Target, a DUF4176 domain-containing protein from Tumebacillus: MTQQLETDYLPLGTLVRLHRGTKRLMIYGRCLNKEETGEQFDYVGVPYPEGFINPEKTFVFNHSAIEEIVHLGFTDEEEVIAQELLQRHRKIVLEVPAE

Starting nanobody (VHH): QVQLVESGGGLVQAGGSLRLSCAVSGRTPSNYGLGWFRQAPGKEREFVATILWSLRIKLYADSVKGRFTISRDTAKNMVFLQMNSLKIEDTALYYCAVSEFRSSRYVRNVESVLYWGQGTQVTVSS

This is the structural model for those sequences.
């Protein structure tokens, strides 16, 4: 379990490429917890340009897996506010020990 | 018009630390990075680190990862570079820069830079 992030979550709509991959992914969800284990993941993405097709073609990954930010997603004041809420939620999860 | 004023350079022994500061005046778009490039004697200007102005999204050159930390104070309109475990190879003129943060590849390129500071000298001695 990752204990701390040194950076904020990337904005929704950001295109990334993962290590050892060539396909670009578009981030559409952030700050995720697996129901069964409580394991936290930073992102869920879909293939670019196809987008969401079905759940089997979505990809869950952490910030450390990102090799390249291909294009930064839209950022405005609403994104800044959302980021503060995401960071508060993430901090609460990280402070509760997993068993 | 954006003005950039660097400070904090100097002479330090290898293994030591320095903290660079950059004060930013004027208007900076939310999708731009504030960060640092450096130029060693006889070399081209190279990317060091950047942080997105609106969010704490940070990028580092591979040569400085784990040793340098970039941060910002948005209330004071400042960006900082904490440089630890300095090596002789880190000797360079360090420039504060405002860059278009279009992609992690483009932001590392000198062509992304809209505004440069005057530079502050960092000299690492043995």
């Amino acid at each position: 379990m990752t204990q701390q992030l040194e950076t904020d979550y990337l904005p929704l709509g950001t295109l990334v490429r993962l290590h050892r991959g060539t396909k670009r992914l578009m981030i559409y969800g952030r700050c995720l917890n697996k129901e069964e284990t409580g394991e936290q993941f930073d992102y869920v993405g879909v293939p670019y340009p196809e987008g969401f097709i079905n759940p089997e073609k979505t990809f869950v990954f952490n910030h450390s897996a990102i090799e390249e930010i291909v294009h930064l997603g839209f950022t405005d004041e609403e994104e800044v506010i959302a980021q503060e809420l995401l960071q508060r939620h993430r901090k609460i999860v990280l402070e509760v020990p997993a068993e | 018009q954006v003005q950039l004023v660097e400070s904090g350079g100097g002479l330090v022994q290898a293994g030591g630390s320095l903290r660079l500061s950059c004060a930013v005046s004027g208007r900076t778009p939310s999708n731009y990075g504030l960060g640092w490039f450096r130029q060693a004697p006889g070399k081209e200007r190279e990317f060091v680190a950047t942080i997105l102005w609106s969010l704490r999204i940070k990028l580092y050159a591979d040569s400085v990862k784990g040793r340098f930390t970039i941060s910002r104070d948005t209330a004071k309109n400042m960006v900082f570079l904490q440089m630890n475990s300095l090596k002789i190879e880190d000797t360079a003129l360090y420039y504060c820069a405002v860059s278009e943060f279009r992609s992690s590849r483009y932001v590392r390129n000198v062509e992304s830079v809209l505004y440069w500071g005057q530079g502050t000298q960092v000299t690492v001695s043995s």

The site spans a target loop from Glu6 to Pro11, a strand from Glu68 to His71, a loop carrying Leu72, Thr75 and Asp76, and a helical surface that includes Glu77, Val80 and Gln83. The nanobody's CDR2 lies against the first loop and reaches the helix, while its CDR3 runs along the strand. Numbering is sequential along each chain, with no antibody scheme applied. All structures and effects here are computed, and none is measured.

## Mutant 1: L55V+S103Y+S104Y

With L55V in CDR2 and S103Y+S104Y in CDR3, predicted affinity falls sharply. In the parent sequence, Leu55 rests on target Pro11, Thr75, Val80 and Gln83, Ser103 on Val70, and Ser104 hydrogen-bonds to the Ile69 backbone. The mutant has no reliable pose. Tyrosines may crowd the strand, but the three effects cannot be separated.

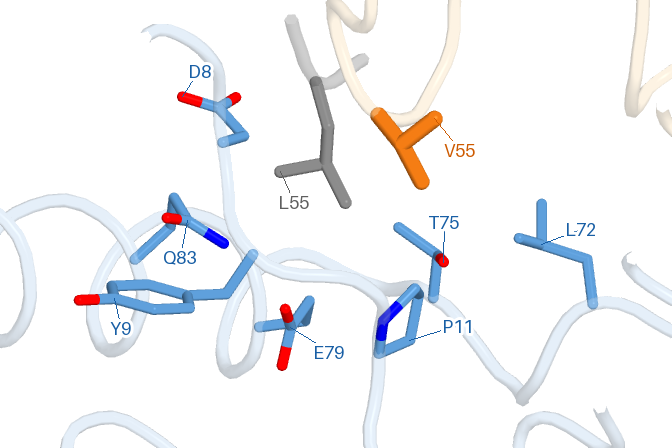
L55V near target Pro11, Thr75 and Gln83, with the old side chain gray, the new one orange and target residues blue. Each close-up shows one of several predicted models, with close polar atoms joined by dashes; a bond that most other predictions lack is treated as absent in the text.

## Mutant 2: L52N

The CDR2 mutation L52N is predicted to be beneficial. Leu52 packs against target Leu72, whereas the polar asparagine only grazes it. The contacts do not explain the gain, though this hydrophobic pairing seems dispensable. L52N enters the parent sequence.

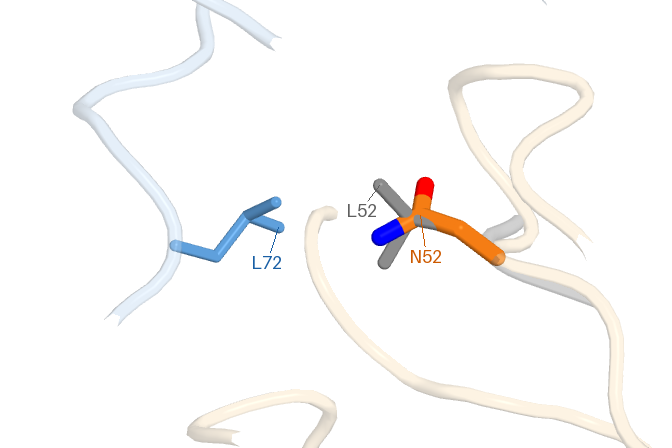
L52N beside target Leu72.

## Mutant 3: S30F

S30F, in CDR1, is expected to hurt. Ser30 has no persistent target contact here, while phenylalanine spreads across Thr75, Asp76, Glu77 and Val80. Elsewhere, binder Lys58 loses its hydrogen bond to the target Glu6 backbone, which may offset the new packing. Serine stays.

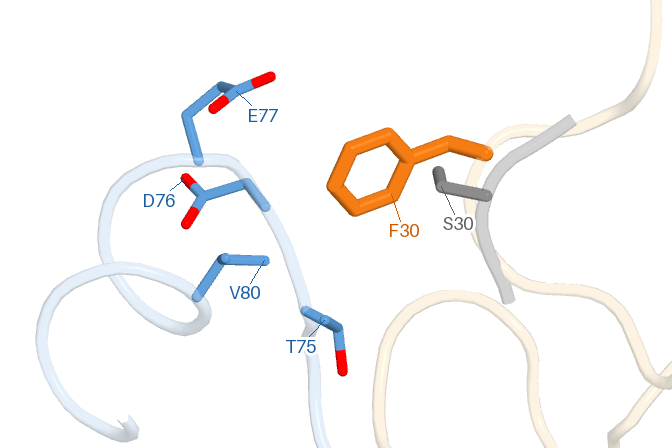
S30F with target Thr75, Asp76, Glu77 and Val80.

## Mutant 4: S104L

Predicted affinity drops steeply with S104L in CDR3. Ser104 holds the backbone of target Ile69 through both its main chain and its hydroxyl, and the leucine mutant cannot be placed with confidence. Leucine's bulk and lack of a polar group probably suit this close approach poorly.

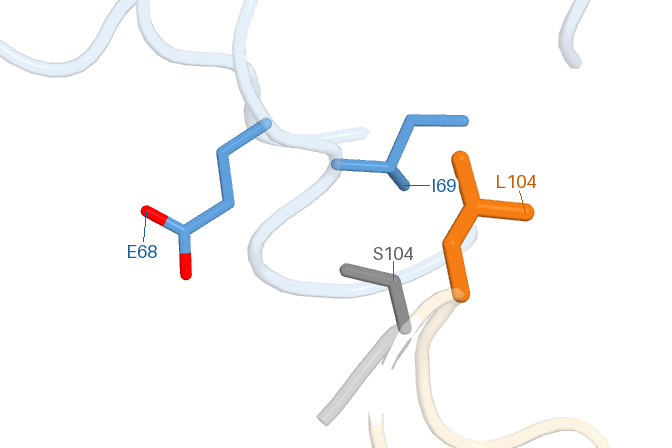
S104L next to target Glu68 and Ile69.

## Mutant 5: R56P

R56P, in CDR2, is predicted to be strongly deleterious. The Arg56 backbone hydrogen-bonds to target Thr7 and Asp8, and its side chain forms a salt bridge with Asp8. No dependable pose emerges with proline, which lacks an amide hydrogen and restricts the backbone, plausibly breaking this pairing.

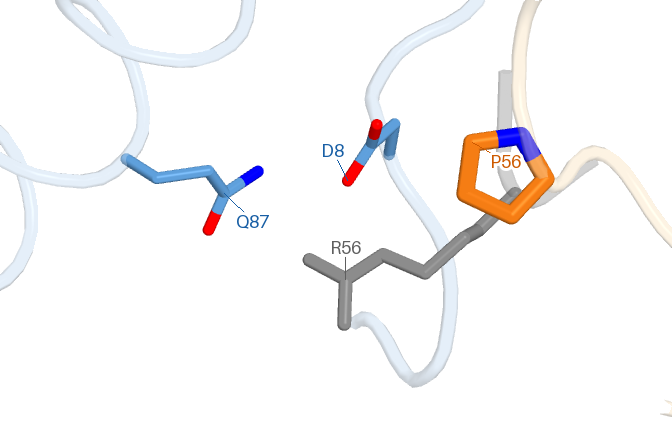
R56P with target Asp8 and Gln87.

## Mutant 6: K58M

Predicted affinity rises with K58M in CDR2. Lysine's hydrogen bond to the target Glu6 backbone gives way to methionine packing on Glu6 and Thr7. A flexible, uncharged chain may lie against this loop at a lower desolvation cost. The parent sequence now carries L52N+K58M.

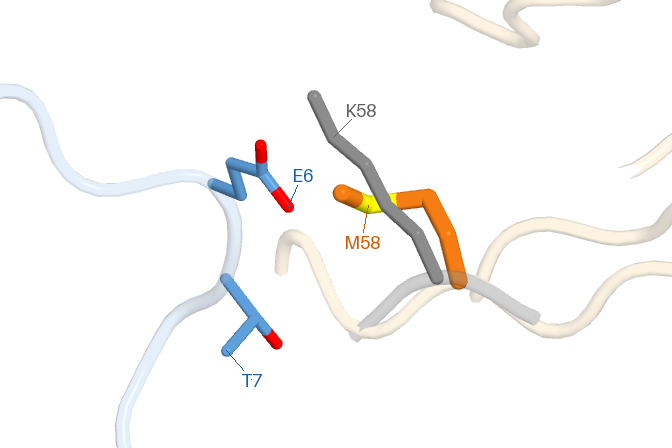
K58M against target Glu6 and Thr7.

## Mutant 7: P29R+S30F+S104D

Combining P29R+S30F in CDR1 with S104D in CDR3 is expected to help. Neither proline nor arginine at 29 holds a steady target contact. Ser30, which in this parent hydrogen-bonds to the target Thr75 backbone, becomes a phenylalanine covering Thr75, Asp76, Glu77 and Val80. Asp104 keeps the hydrogen bonds to Ile69 and adds packing on Glu68, despite their like charges.

S30F alone was predicted to hurt in an earlier background, so context may matter, and no single mutation can take the credit. All three join the parent sequence.

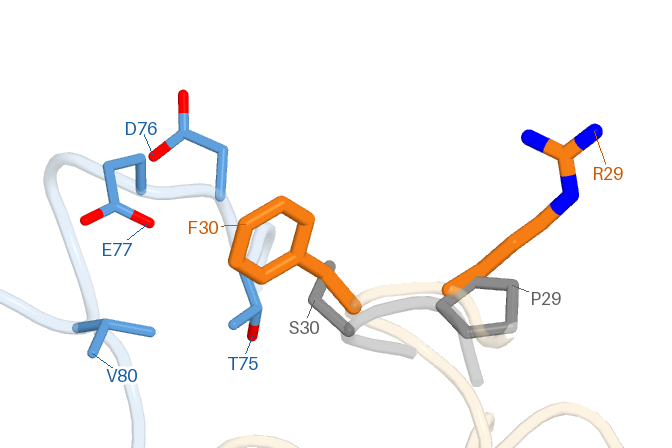
S30F and P29R, with target Thr75, Asp76, Glu77 and Val80.

## Mutant 8: L59F

L59F, in CDR2, is predicted to be harmful. Leucine only brushes target Ile69, while phenylalanine packs on it. Binder Asn31 gains a hydrogen bond to the Thr75 backbone, and Arg105 packs on Glu68 but nears the like-charged Arg17. Meanwhile Met58 leaves Thr7, and Asp104 loses its Glu68 packing and its side-chain bond to Ile69. The ring seems to displace better contacts than it makes.

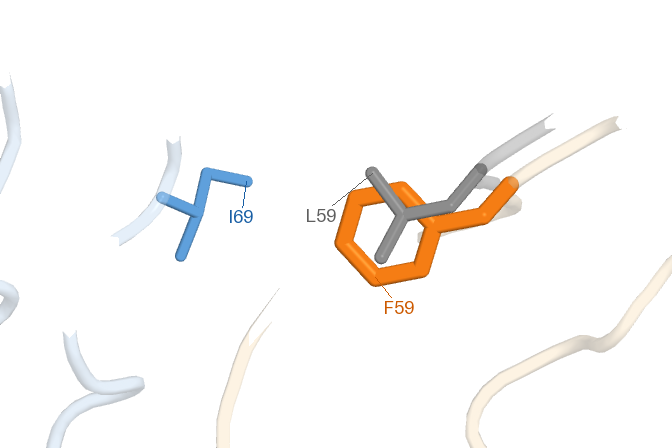
L59F beside target Ile69.

## Mutant 9: R102S

The CDR3 mutation R102S is predicted to be neutral. Arginine and serine make the same main-chain hydrogen bond with target Leu72, suggesting that the side chain contributes little. The parent sequence keeps Arg102.

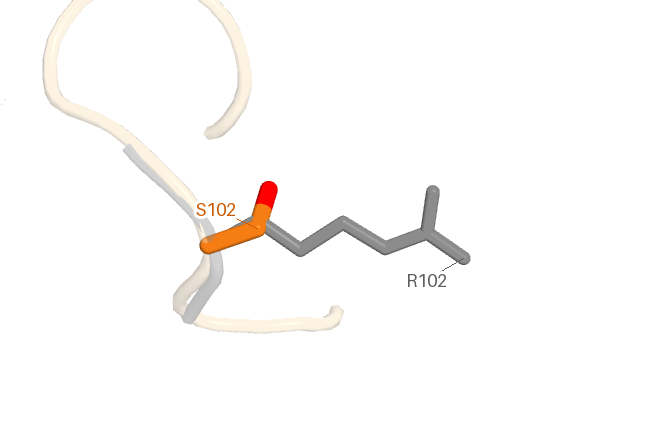
R102S, with no target residue near enough to be drawn.

## Mutant 10: S103K

S103K in CDR3 brings a large fall in predicted affinity. Serine sits against target Val70, whereas lysine packs on His71. Binder Asp104 now packs on Ile69 but loses its side-chain hydrogen bond there, and Arg105 settles on Glu68, close to the target's positive Arg17. The longer side chain probably shifts CDR3 along the strand.

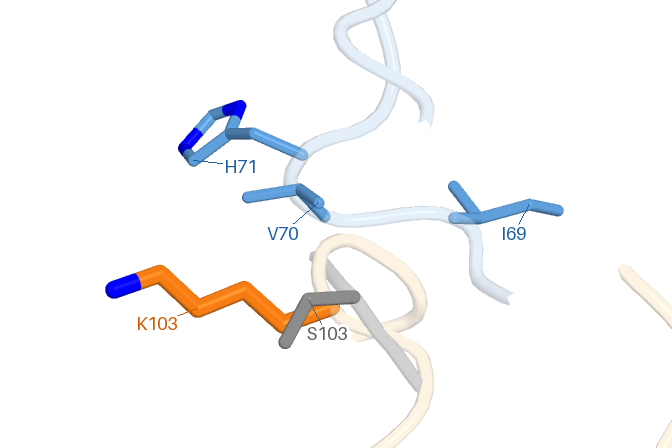
S103K with target Ile69, Val70 and His71.

## Mutant 11: R56N

Predicted affinity holds steady with R56N in CDR2. The salt bridge to target Asp8 disappears, but asparagine keeps the backbone bonds to Thr7 and Asp8, packs on Asp8 and hydrogen-bonds to the Glu6 backbone. A positive charge therefore looks replaceable here. Arg56 is retained.

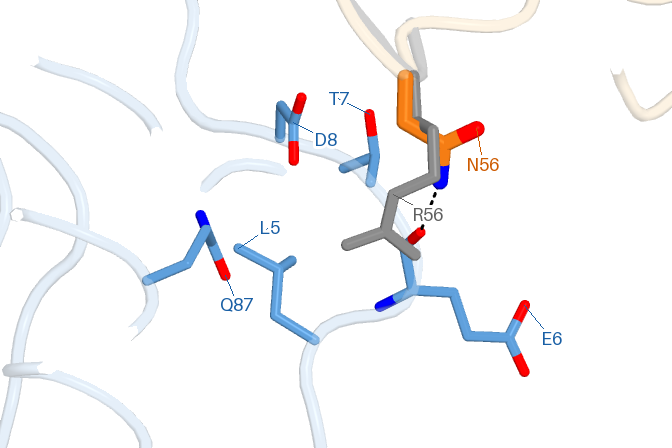
R56N near target Glu6, Thr7 and Asp8.

## Mutant 12: S54Y+L55N+S103L

Together, S54Y+L55N in CDR2 and S103L in CDR3 are expected to hurt badly. In the parent sequence, Ser54 skims target Thr75 and Val80, Leu55 packs on Pro11, Thr75 and Gln83, and Ser103 meets Val70. The mutant's placement is uncertain. Lost hydrophobic packing at 55 or added bulk at 54 or 103 could each be responsible.

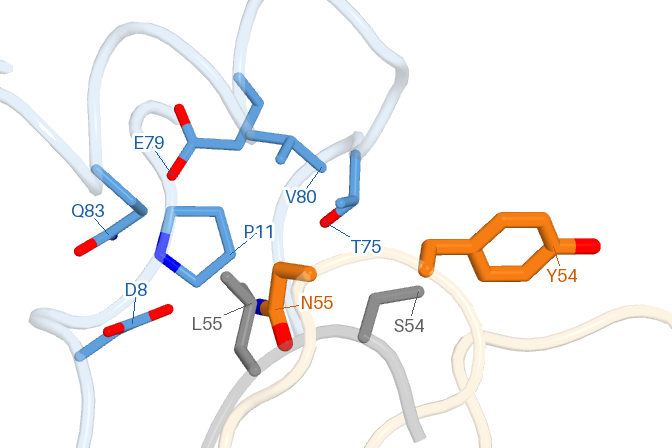
L55N and S54Y with target Pro11, Thr75, Val80 and Gln83.

## Mutant 13: D104T

D104T, in CDR3, is predicted to be highly deleterious. Threonine preserves the hydrogen bonds to the target Ile69 backbone and packs on Ile69 instead of Glu68. Serine made similar contacts in the starting design, so these do not explain a loss this large. Branching next to the backbone may be unfavorable here.

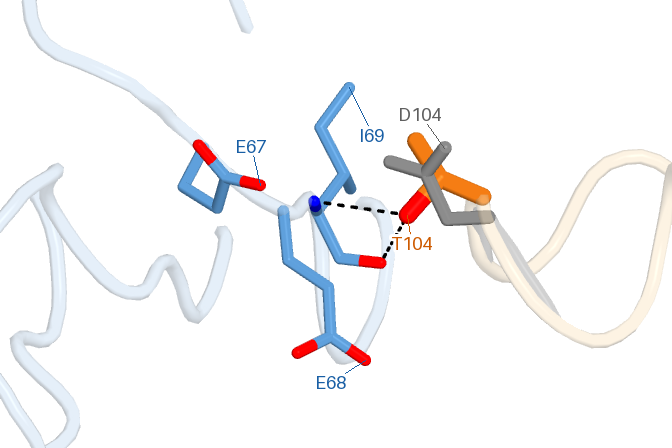
D104T beside target Glu67, Glu68 and Ile69.

## Mutant 14: I57F

Predicted affinity falls a long way with I57F in CDR2. Isoleucine packs on target Leu10, and phenylalanine reaches both Leu10 and Leu72. Binder Asp104 gains packing on Ile69, but Met58 loses Thr7. Although the ring matches the hydrophobic surface, it may be too large to let CDR2 sit properly.

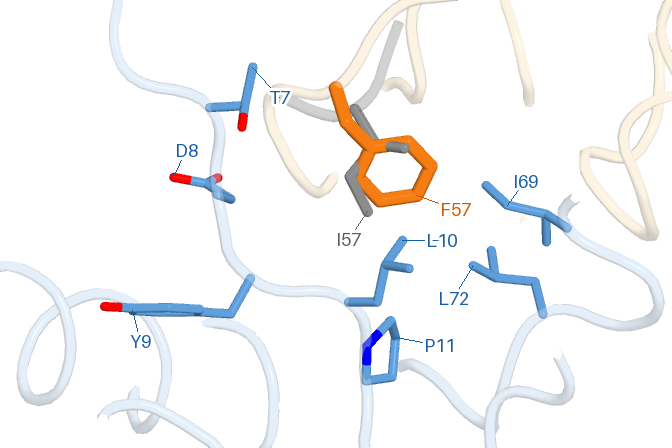
I57F among target residues including Leu10, Ile69 and Leu72.

## Mutant 15: F30Y

In CDR1, F30Y is predicted to be harmless, with no clear gain. Tyrosine covers target Thr75, Asp76, Glu77 and Val80 just as phenylalanine does, and its hydroxyl adds no hydrogen bond. Binder Arg56 loses its salt bridge with Asp8, again at little apparent cost. Phe30 stays.

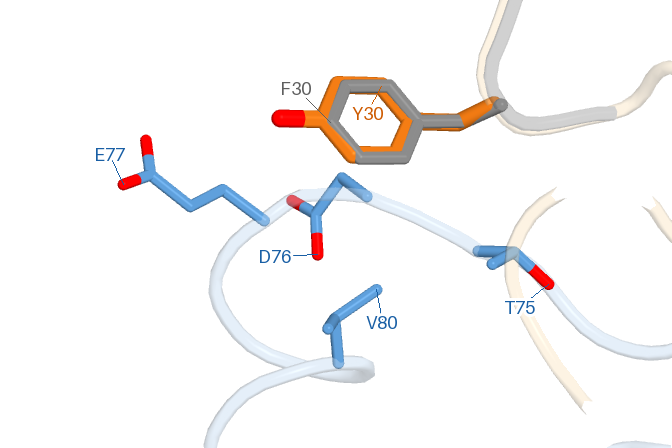
F30Y over target Thr75, Asp76, Glu77 and Val80.

## Mutant 16: S103T

S103T in CDR3 is expected to hurt severely. Threonine keeps serine's contact with target Val70 and also touches His71, while binder Asp104 loses its side-chain bond to the Ile69 backbone. Lysine at 103 cost the same bond, suggesting that even an extra methyl group disturbs the fit.

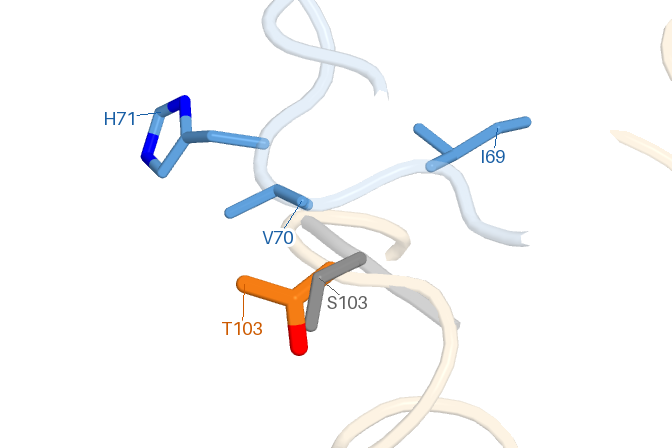
S103T with target Ile69, Val70 and His71.

## Mutant 17: R56E

With R56E in CDR2, predicted affinity plunges. The backbone bonds to target Thr7 and Asp8 survive, but the salt bridge becomes a pairing of negative charges. Binder Asp104 also packs on Ile69, and Arg105 approaches target Arg17. Since neutral asparagine is tolerated, repulsion from Asp8 is the likelier cause than loss of the bridge.

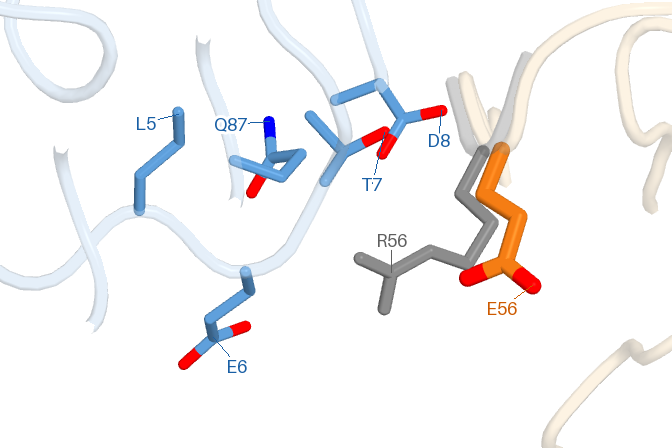
R56E near target Glu6, Thr7 and Asp8.

## Mutant 18: I57E+F101R+D104L

I57E in CDR2 with F101R+D104L in CDR3 is predicted to be very harmful. The parent's Ile57 and Phe101 pack on target Leu10 and Leu72 respectively, and Asp104 bonds to Ile69. The mutant finds no convincing pose. Charges facing leucines are plausibly costly, but leucine at 104 was already poorly tolerated alone, so their share is unknown.

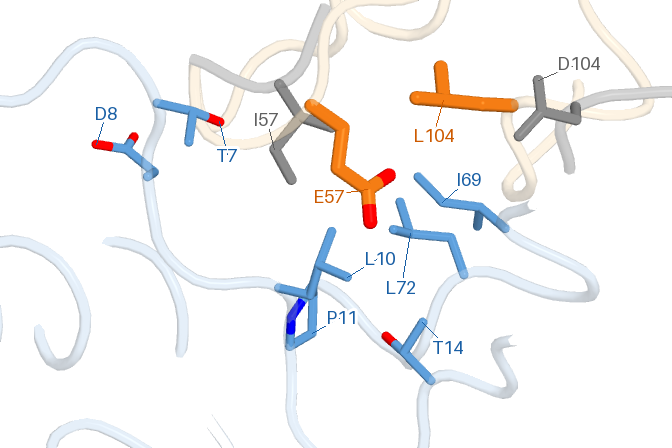
I57E and D104L laid onto the parent's pose, with target Leu10, Ile69 and Leu72.

## Mutant 19: L55S+R102I+S103Q

A large drop in predicted affinity follows L55S in CDR2 plus R102I+S103Q in CDR3. In the parent sequence, Leu55 packs around target Pro11, Arg102 pairs with the Leu72 backbone and Ser103 touches Val70. No trustworthy pose remains. Glutamine fits the pattern of unfavorable larger residues at 103, though the other mutations may contribute.

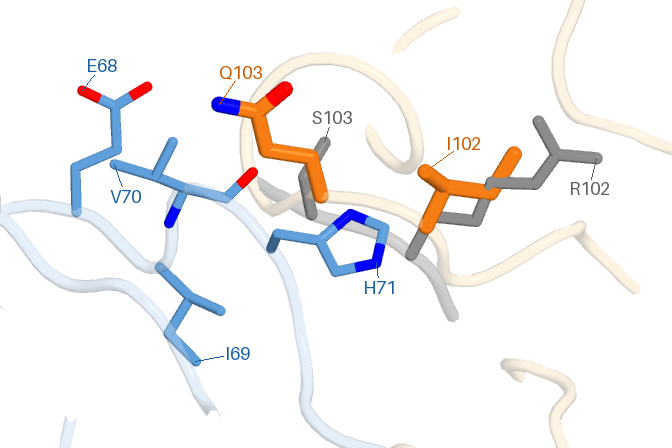
R102I and S103Q laid onto the parent's pose, with target Glu68, Ile69, Val70 and His71.

## The best design

Mutant 7 is the best overall, differing from the start by P29R+S30F+L52N+K58M+S104D. Its predicted affinity is much higher, and its interface is modelled with confidence.

Final sequence: QVQLVESGGGLVQAGGSLRLSCAVSGRTRFNYGLGWFRQAPGKEREFVATINWSLRIMLYADSVKGRFTISRDTAKNMVFLQMNSLKIEDTALYYCAVSEFRSDRYVRNVESVLYWGQGTQVTVSS

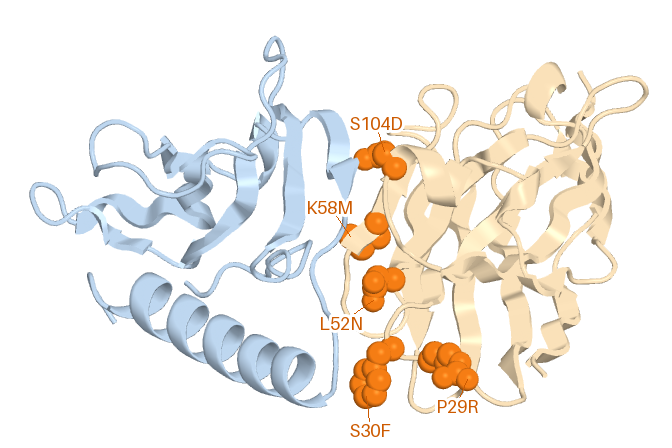
The whole final complex, with the target pale blue, the binder pale orange and side chains that differ from the start as orange spheres.

## What this target wants

The predictions favor a binder anchored by backbone hydrogen bonds, from binder position 56 to target Thr7 and Asp8, from 102 to Leu72 and from 104 to Ile69. Arginine or asparagine suits 56, and arginine or serine suits 102. Along the strand, they favor serine at 103 and a small polar residue, aspartate or serine, at 104. Binder Arg105 adds a salt bridge to target Glu68.

Around these anchors, the favored packing comes from binder Ile57 on target Leu10 and Met58 on Thr7, with asparagine preferred to leucine at 52. Binder Leu55 on target Pro11, Thr75 and Gln83, and Phe101 on Leu72, also carry the interface, though neither is tested alone. Phenylalanine or tyrosine at 30 covers the start of the helix in the final background, but its own benefit is unproven.

The predictions disfavor proline or glutamate at 56, phenylalanine at 57 or 59, residues larger than serine at 103, and leucine or threonine at 104. On this target, added packing often comes with the loss of an existing contact and a fall in predicted affinity.